The target was a DUF59 domain-containing protein from a Candidatus Bathyarchaeota archaeon.

Target sequence: MFLQTRWFEAYRQEYMRPEKNMRGGEESMSMEYDVLSKAREAASGVVDPEIGLTLGELNLIKDVRREDDSIVVEFIATTPFCPLGEVLALMVRDAVKEAVKGEKVLVYIRKHLNEEGINERVNRDQ

Starting antibody Fv, with each chain numbered sequentially: VH: EVKLVESGGGLVQPGGSLRLACATSGFDFDSYVMSWVRQPPGKALEWLGFILTESSGSTTEYSASVKGRFTISRDNSQSSLYLQMNTLRAEDSATYYCARFDVGVIYELKYWGQGTLVTVSA VL: DIVMTQSPSSLAVSAGEKVTMNCKSSQSFYYKFYKKYDLAWYQQKPGQSPKLLIYWASTRASGVPDRFTGSGSGTDFALTISSVQAEDLAVYYCKQKYDLITFGGGTKLEIK

Co-folded model of the target and the binder:
């Protein structure tokens, strides 16, 4: 039912991301690849409590990357009006921080009416 | 004080085009999702579409009644919202409002302009 | 598309009377996590822009008098004005934003 709304259709992305682009054939890069893979797995495993599916199953994890000292996770709201936007962003942040302990983690929700406010609050204490 | 002021309404022939503007002040326009809503004389309100922020890619969504004919855009440097209306029909005759979604009321349309009248007539 | 059906289309009452108007939707707008229905009521006085009255089916927006009460569940919602005043002359619209955005057809309230 919710998955059939035009909001969800408008924000849909491909479920699977090619893993091969993260491996340049250098074995010295394997530890960073492992960290980013753990972060992506953690973010993808977060369950949306309204839908009962993970963000990975919904294909809502837009990107997971290293920027400077930080692991950055971007995900897309299921609707621009999602009342759970901040809750989901906090769940992603906490799941990724637990999976990659010792790393600074920044989480960004996209395509949400209040993304700037949410992103500021979720990332403020880091 | 939040202000929304629509302009650009008028008389246009069927098949014609018209561009509406919504000049805003009193808030950080760049941070808000904006919407257009119309109301034919004596009839119900009809939502037309919205446009996300520039940081979200200025993505638009439209009602089925105007999709493909109307285009919403924004110019953050001018704090202005626009509605380009093409292939106008008699049923597009209405007062056109711009409105702002507000987080404090769980993304309802809290602020509205006073409207601009569009009349499509031969 | 989601259909929002309001009834009656119009009514007239004397000042001080209680009024209830209805909004039926073609589907539920329930958010399980917050235990809230995502339904809003708007008031439009003659010659004016719409004004938000109620959101989440029963929560009054700031500055809305407490004589306005939103209620309902499932697909059936109501707006009640406990003691109608002359300034309540308006058309009242329900609205959903669960799948796109749709307003109801409106209920026109007149004061005798």
């Amino acid at each position: 039912m919710f998955l059939q709304t035009r909001w969800f259709e408008a924000y849909r992305q491909e479920y699977m991301r090619p893993e091969k682009n993260m491996r340049g054939g250098e074995e010295s890069m394997s530890m960073e690849y492992d960290v980013l893979s753990k972060a992506r797995e953690a973010a993808s495993g977060v369950v949306d409590p309204e839908i009962g599916l993970t963000l990975g199953e919904l294909n809502l994890i837009k990107d997971v990357r290293r920027e400077d000292d930080s692991i950055v996770v971007e995900f897309i709201a299921t609707t621009p009006f999602c009342p759970l936007g901040e809750v989901l962003a906090l769940m992603v942040r906490d799941a990724v921080k637990e999976a990659v302990k010792g790393e600074k983690v920044l989480v960004y929700i996209r395509k949400h009416l209040n993304e700037e406010g949410i992103n500021e609050r979720v990332n403020r204490d880091q | 004080e939040v202000k929304l002021v629509e302009s650009g309404g008028g008389l246009v022939q069927p098949g014609g085009s018209l561009r509406l503007a919504c000049a805003t002040s009193g808030f950080d326009f760049d941070s808000y999702v904006m919407s257009w809503v119309r109301q034919p004389p004596g009839k119900a309100l009809e939502w037309l579409g919205f446009i996300l922020t520039e940081s979200s890619g200025s993505t638009t969504e439209y009602s089925a009644s105007v999709k493909g004919r109307f285009t919403i855009s924004r110019d953050n440097s001018q704090s202005s919202l626009y509605l380009q209306m093409n292939t106008l029909r008699a049923e597009d005759s209405a007062t056109y409002y711009c409105a702002r979604f507000d987080v404090g009321v769980i993304y309802e349309l809290k602020y509205w302009g006073q409207g601009t009248l569009v009349t499509v007539s031969a | 598309d989601i259909v929002m059906t309001q009834s009656p289309s119009s009514l007239a009452v004397s000042a001080g009377e209680k009024v209830t108007m209805n909004c039926k939707s073609s589907q539920s707008f329930y958010y399980k996590f917050y235990k809230k229905y995502d339904l809003a009521w708007y008031q439009q006085k003659p010659g004016q822009s719409p004004k938000l009255l109620i959101y989440w089916a029963s929560t009054r927006a700031s500055g809305v008098p407490d004589r306005f009460t939103g209620s309902g569940s499932g697909t059936d919602f109501a707006l009640t004005i406990s003691s109608v005043q002359a300034e309540d002359l308006a058309v009242y619209y329900c609205k959903q934003k669960y799948d796109l955005i749709t307003f109801g057809g409106g209920t026109k309230l007149e004061i005798k």

All structures, and the effects of all mutations, were predicted by a model rather than measured.

## Mutant 1: heavy G57D and I106Q

Neither heavy Gly57 in CDR-H2 nor heavy Ile106 in CDR-H3 had a consistent contact with the target. With G57D and I106Q, predicted binding was stronger, and this mutant became the parent.

Heavy Gln106 hydrogen-bonded to the backbone of target Phe81, while heavy Asp57 found no stable partner. Heavy Ser56 and light Tyr98 also gained hydrogen bonds to the target backbone. These polar contacts may have helped, but neither mutation could be credited alone.

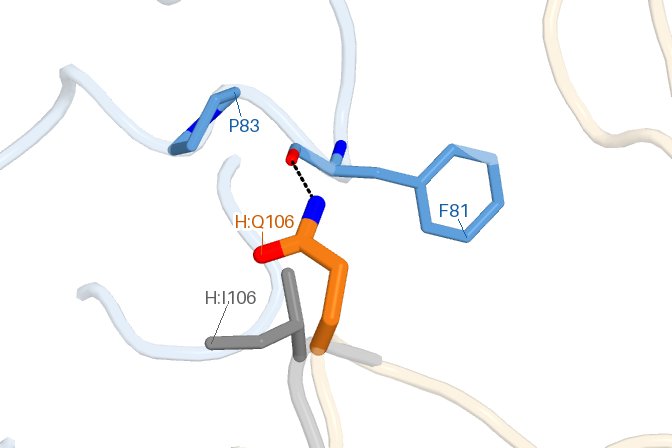
Heavy I106Q near target Phe81 and Pro83, with the old side chain gray, the new one orange and target residues blue. Throughout, dashed lines are the polar contacts of just the one model drawn; some don't hold up in repeat predictions, and the text doesn't count them.

## Mutant 2: heavy F101M and light L100W

Heavy Phe101 in CDR-H3 rested against target Phe81 and Leu113, and light Leu100 in CDR-L3 against target Arg6 and Trp7. Predicted affinity fell sharply, so the parent was kept.

Heavy Met101 reached target Leu113 but not Phe81, which heavy Phe50 also lost. Light Trp100 added a contact with target Ala10. Weaker aromatic packing, excess bulk in CDR-L3, or both could explain the loss.

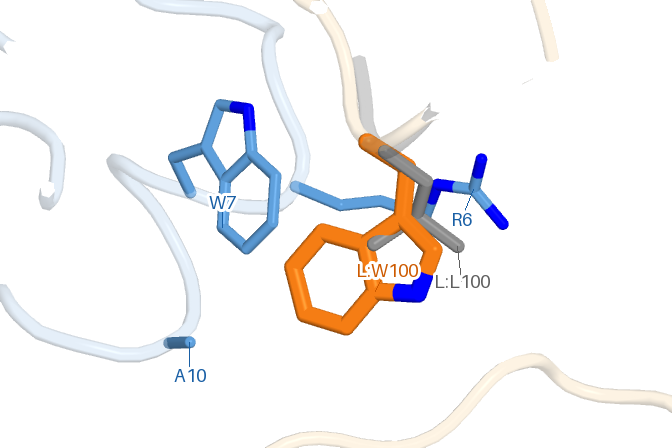
Light L100W with target Arg6, Trp7 and Ala10.

## Mutant 3: heavy T53N and light Y30F

Heavy Thr53 in CDR-H2 only grazed target Glu115, as light Tyr30 in CDR-L1 did target Glu50. Computed binding was essentially unchanged, and neither mutation was adopted.

Heavy Asn53 brushed target Glu116, and light Phe30 stayed at the edge of target Glu50. Both were probably too peripheral to matter much.

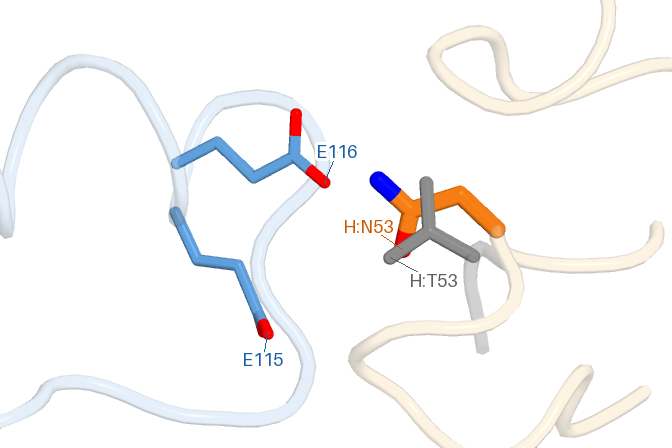
Heavy T53N with target Glu115 and Glu116.

## Mutant 4: heavy S55T and light F33D

Heavy Ser55 in CDR-H2 hydrogen-bonded to target Glu115. Light Phe33 in CDR-L1 lay against target Pro49 and Leu84, its backbone bonding to Glu50. The pair brought a large predicted loss and was discarded.

The model could not place this antibody reliably, leaving no new contacts to interpret. Putting a charged aspartate against nonpolar proline and leucine seemed a likelier cause than adding threonine's methyl group.

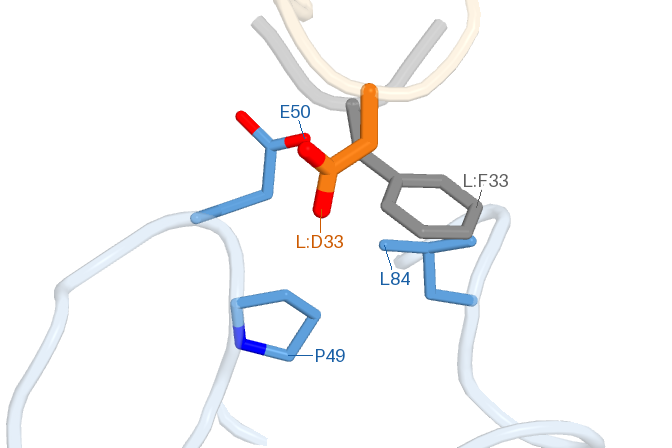
Light F33D with target Pro49, Glu50 and Leu84.

## Mutant 5: heavy S31Y and light K32Y

Heavy Ser31 in CDR-H1 hydrogen-bonded to target Glu116, while light Lys32 in CDR-L1 both packed against and hydrogen-bonded to target Glu50. Predicted affinity held about level, and the parent stayed.

Heavy Tyr31 leaned on target Glu116, and light Tyr32 kept only its backbone bond to target Glu50. New packing by neighboring CDR-L1 residues may have offset the lost hydrogen bonds.

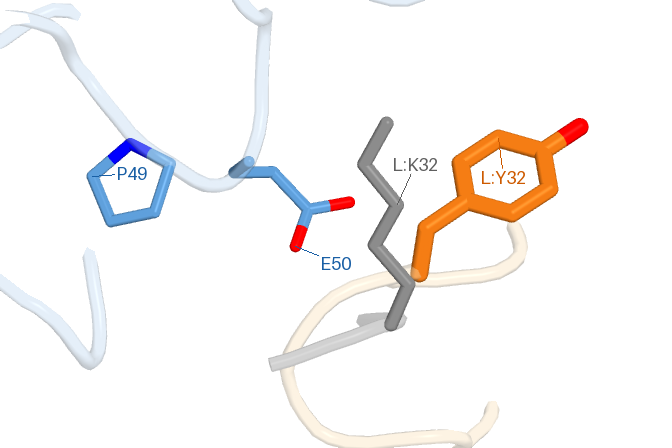
Light K32Y with target Pro49 and Glu50.

## Mutant 6: heavy V33A and light L100G

Heavy Val33 in CDR-H1 touched target Leu113, and light Leu100 touched target Arg6 and Trp7. When both were made smaller, computed binding went up, giving a new parent.

Heavy Ala33 still met target Leu113, now joined by heavy Leu52. Light Gly100 hardly reached the target, but the backbone of heavy Tyr62 gained a hydrogen bond to target Arg6. Removing bulk at one or both sites probably let surrounding residues settle closer.

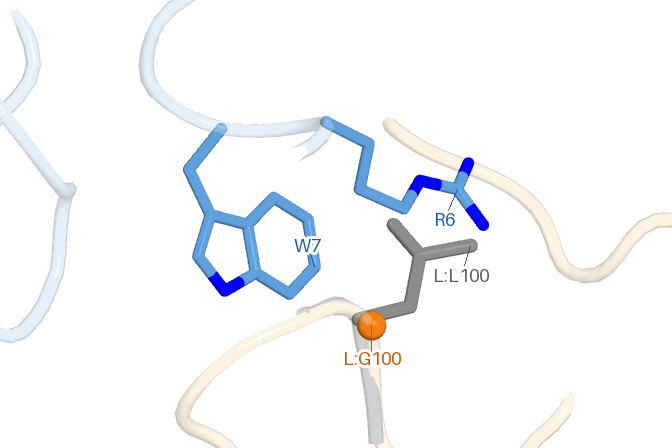
Light L100G with target Arg6 and Trp7.

## Mutant 7: heavy S55L and Q106A

Heavy Ser55 hydrogen-bonded to target Glu115, and heavy Gln106 to the backbone of target Phe81. By the model, the mutant was about as likely to bind as the parent, which was retained.

Heavy Leu55 packed against target Glu116, heavy Ala106 lost contact, and CDR-L1 engaged target Glu50 further. Neither original hydrogen bond appeared essential, even though the glutamine had arrived with an earlier predicted gain.

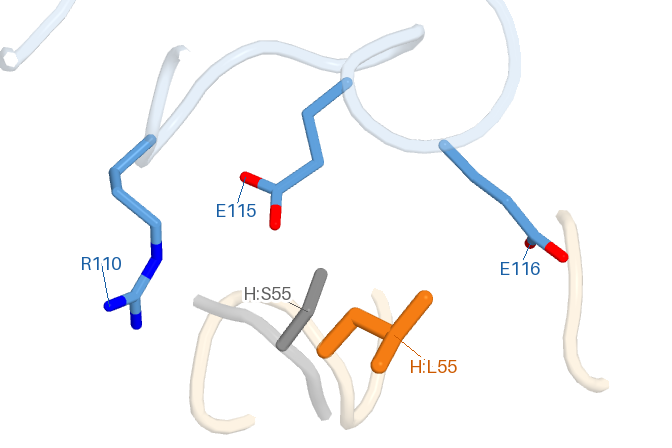
Heavy S55L with target Arg110, Glu115 and Glu116.

## Mutant 8: heavy Y107N and light Y31N

Heavy Tyr107 in CDR-H3 spanned target Phe81, His112, Leu113 and Asn114. Light Tyr31 in CDR-L1 covered target Phe2, Glu50 and Pro83. Predicted binding was much weaker, and both mutations were dropped.

Heavy Asn107 touched only target Leu113, and light Asn31 only hydrogen-bonded to target Glu50. Small amides apparently could not replace the broad packing of one or both rings.

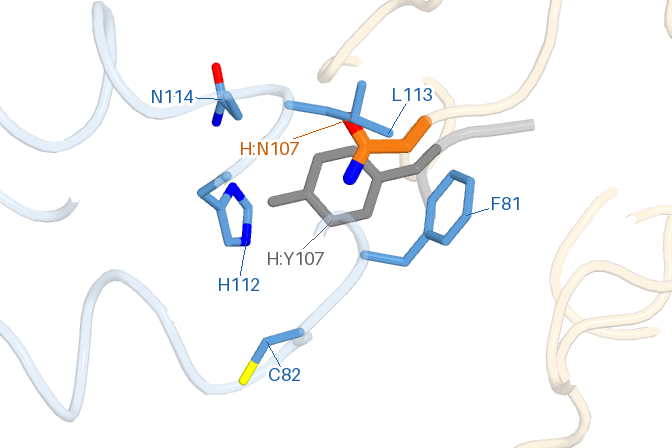
Heavy Y107N with target Phe81, His112, Leu113 and Asn114.

## Mutant 9: heavy D57N and light Y98W

Heavy Asp57 skimmed target Lys111. Light Tyr98 in CDR-L3 lay on target Phe2 and Thr5, its backbone bonding to Trp7. There was no clear predicted gain or loss, so the parent stood.

Heavy Asn57 had no lasting contact, light Trp98 kept only target Phe2, and light Ile101 lost target Phe81. The contacts did not explain this tolerance, though keeping a ring against target Phe2 may have sufficed.

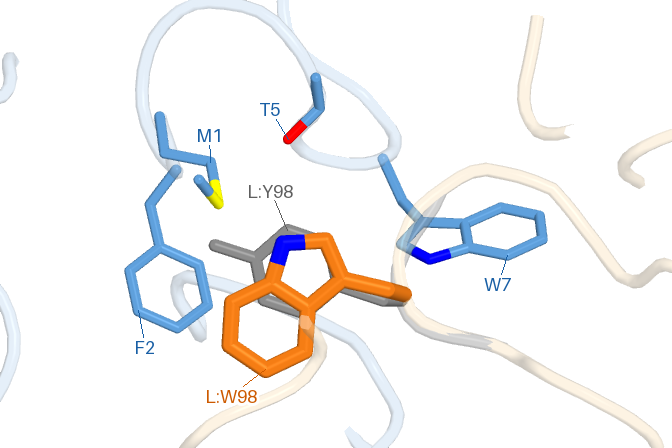
Light Y98W with target Met1, Phe2, Thr5 and Trp7.

## Mutant 10: heavy S56F and light G100M

Heavy Ser56 in CDR-H2 hydrogen-bonded to target Glu115 and the Lys111 backbone, while light Gly100 scarcely met target Arg6 and Trp7. Computed binding dropped steeply, and the mutant was set aside.

Heavy Phe56 spread over target Arg110, Lys111, His112 and Glu115 but lost the bonds to Glu115. Light Met100 pressed on target Arg6 and Trp7, and heavy Tyr62 lost its bond to that arginine. This again suggested a cost of bulk at light position 100, although the phenylalanine may have contributed.

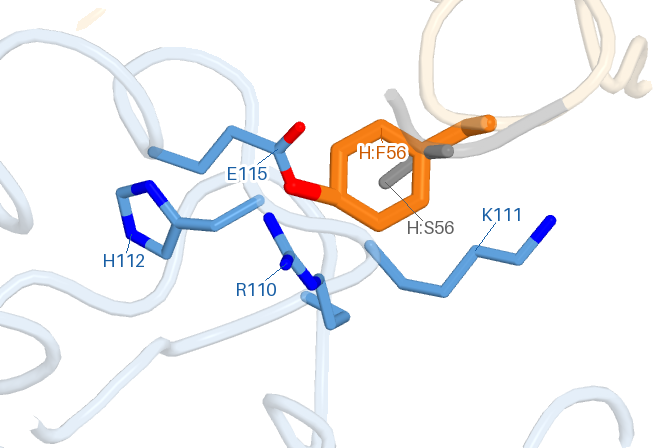
Heavy S56F with target Arg110, Lys111, His112 and Glu115.

## Mutant 11: light Y31L and D99G

Light Tyr31 contacted target Phe2, Glu50 and Pro83. Light Asp99 in CDR-L3 touched target Thr5 and hydrogen-bonded to the Arg6 backbone. Predicted affinity fell, leaving the parent in place.

Light Leu31 retained only target Glu50, light Gly99 disengaged, and light Lys97 lost its backbone bond to target Trp7. The missing ring or a more flexible CDR-L3 could have been responsible.

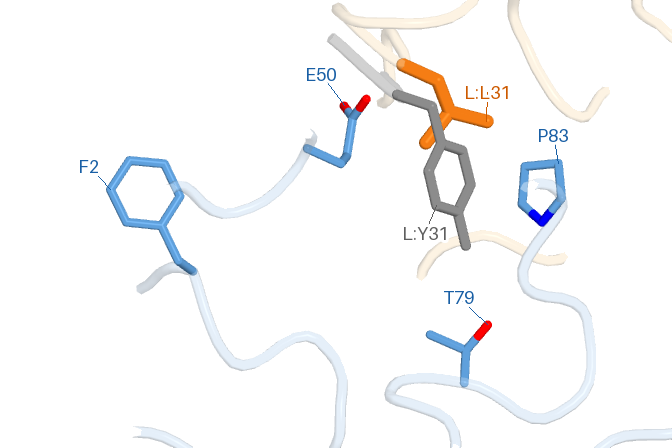
Light Y31L with target Phe2, Glu50, Thr79 and Pro83.

## Mutant 12: heavy S56E and light D99S

Heavy Ser56 bonded to target Lys111 and Glu115, and light Asp99 engaged target Thr5 and Arg6. Predicted binding hardly moved, and the pair was not carried forward.

Light Ser99 preserved the aspartate's contacts, suggesting that charge was dispensable there. Heavy Glu56 formed a salt bridge with target Arg110 but sat near target Glu74 and Glu115, so attraction and repulsion may have canceled.

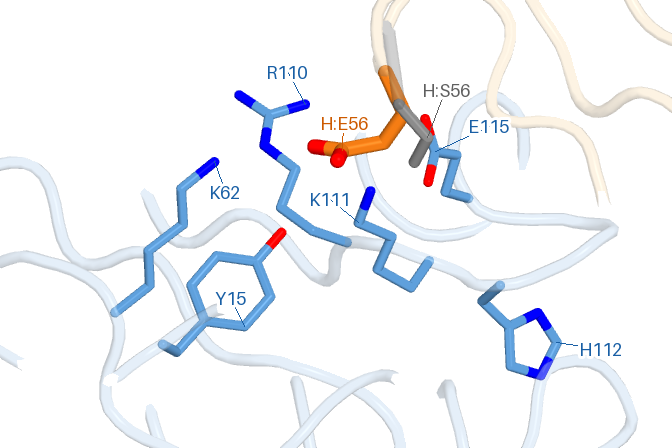
Heavy S56E with target Arg110, Lys111, His112 and Glu115.

## Mutant 13: light Y98G and I101R

Light Tyr98 engaged target Phe2, Thr5 and Trp7, while light Ile101, also in CDR-L3, sat against target Trp7 and Phe81. The model judged this mutant far less likely to bind, and the parent remained.

Light Gly98 made no stable contact, and light Arg101 merely grazed target Phe81. Removing a ring and placing a charge beside the target's aromatic residues were both plausible causes.

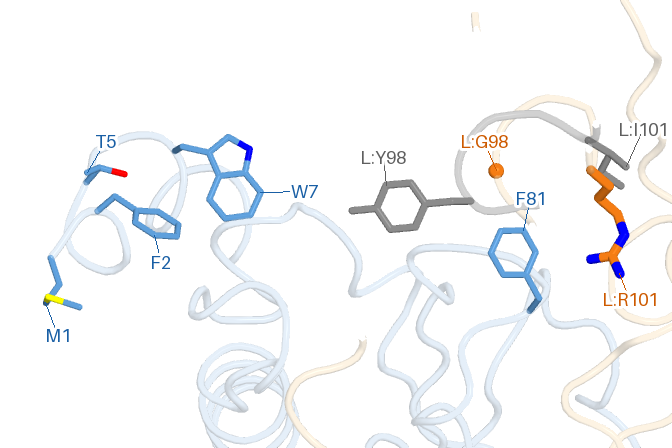
Light Y98G and I101R with target Phe2, Thr5, Trp7 and Phe81.

## Mutant 14: heavy A33D and L52V

Heavy Ala33 touched target Leu113, and heavy Leu52 in CDR-H2 touched target Lys111 and Leu113. The predicted loss was large, and neither mutation was kept.

Heavy Asp33 stayed against target Leu113, the shorter heavy Val52 lost contact, and heavy Ser31 and Ser56 lost hydrogen bonds. Burying a carboxylate against leucine was probably costly, as the lost packing may also have been.

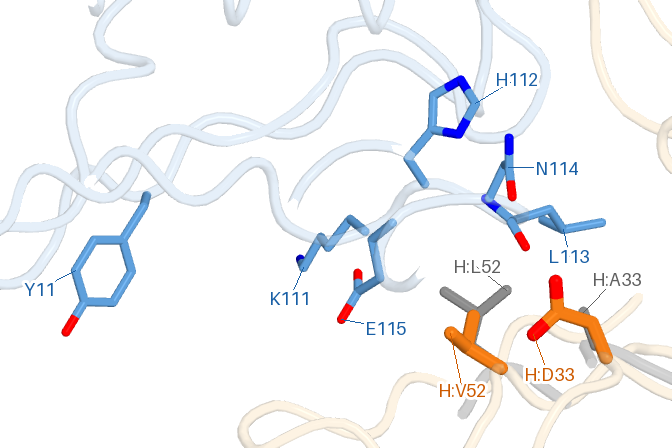
Heavy A33D and L52V with target Tyr11, Lys111, Leu113 and Glu115.

## The final design and what the target favored

Mutant 6 was the best overall, carrying heavy V33A, G57D and I106Q with light L100G. Its predicted binding was much stronger than the starting antibody's, though the model was only moderately confident in the interface.

Final sequence: VH: EVKLVESGGGLVQPGGSLRLACATSGFDFDSYAMSWVRQPPGKALEWLGFILTESSDSTTEYSASVKGRFTISRDNSQSSLYLQMNTLRAEDSATYYCARFDVGVQYELKYWGQGTLVTVSA VL: DIVMTQSPSSLAVSAGEKVTMNCKSSQSFYYKFYKKYDLAWYQQKPGQSPKLLIYWASTRASGVPDRFTGSGSGTDFALTISSVQAEDLAVYYCKQKYDGITFGGGTKLEIK

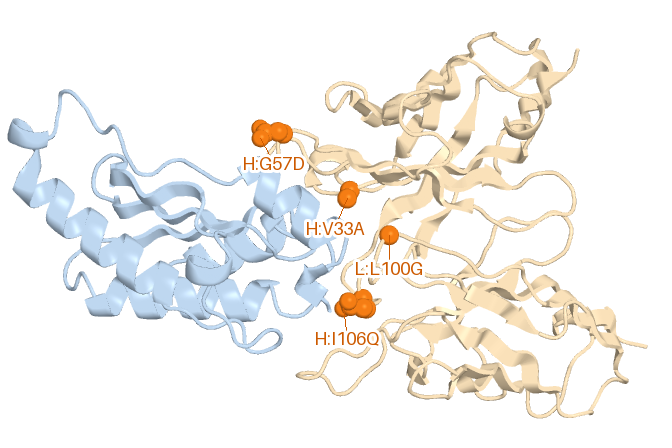
The final complex, with the target pale blue, the antibody pale orange and side chains that differ from the start as orange spheres.

Because mutations came in pairs, preferences at single positions remained inferences. The predictions favored an aromatic and nonpolar core: heavy Phe101 and Tyr107 on target Phe81 and Leu113, heavy Leu52 on target Lys111 and Leu113, and light Ile101 on target Trp7 and Phe81. They also favored rings at light positions 31, 33 and 98, covering target Phe2, Pro49, Pro83 and Leu84.

Around that core, the model preferred a small nonpolar residue at heavy 33, glycine at light 100, and polar side chains at heavy 56 and light 99. Heavy 31, 53, 57 and 106 and light 30 and 32 tolerated change. The predictions argued against shrinking the core rings, adding bulk at light 100, and placing charges against the target's nonpolar patches.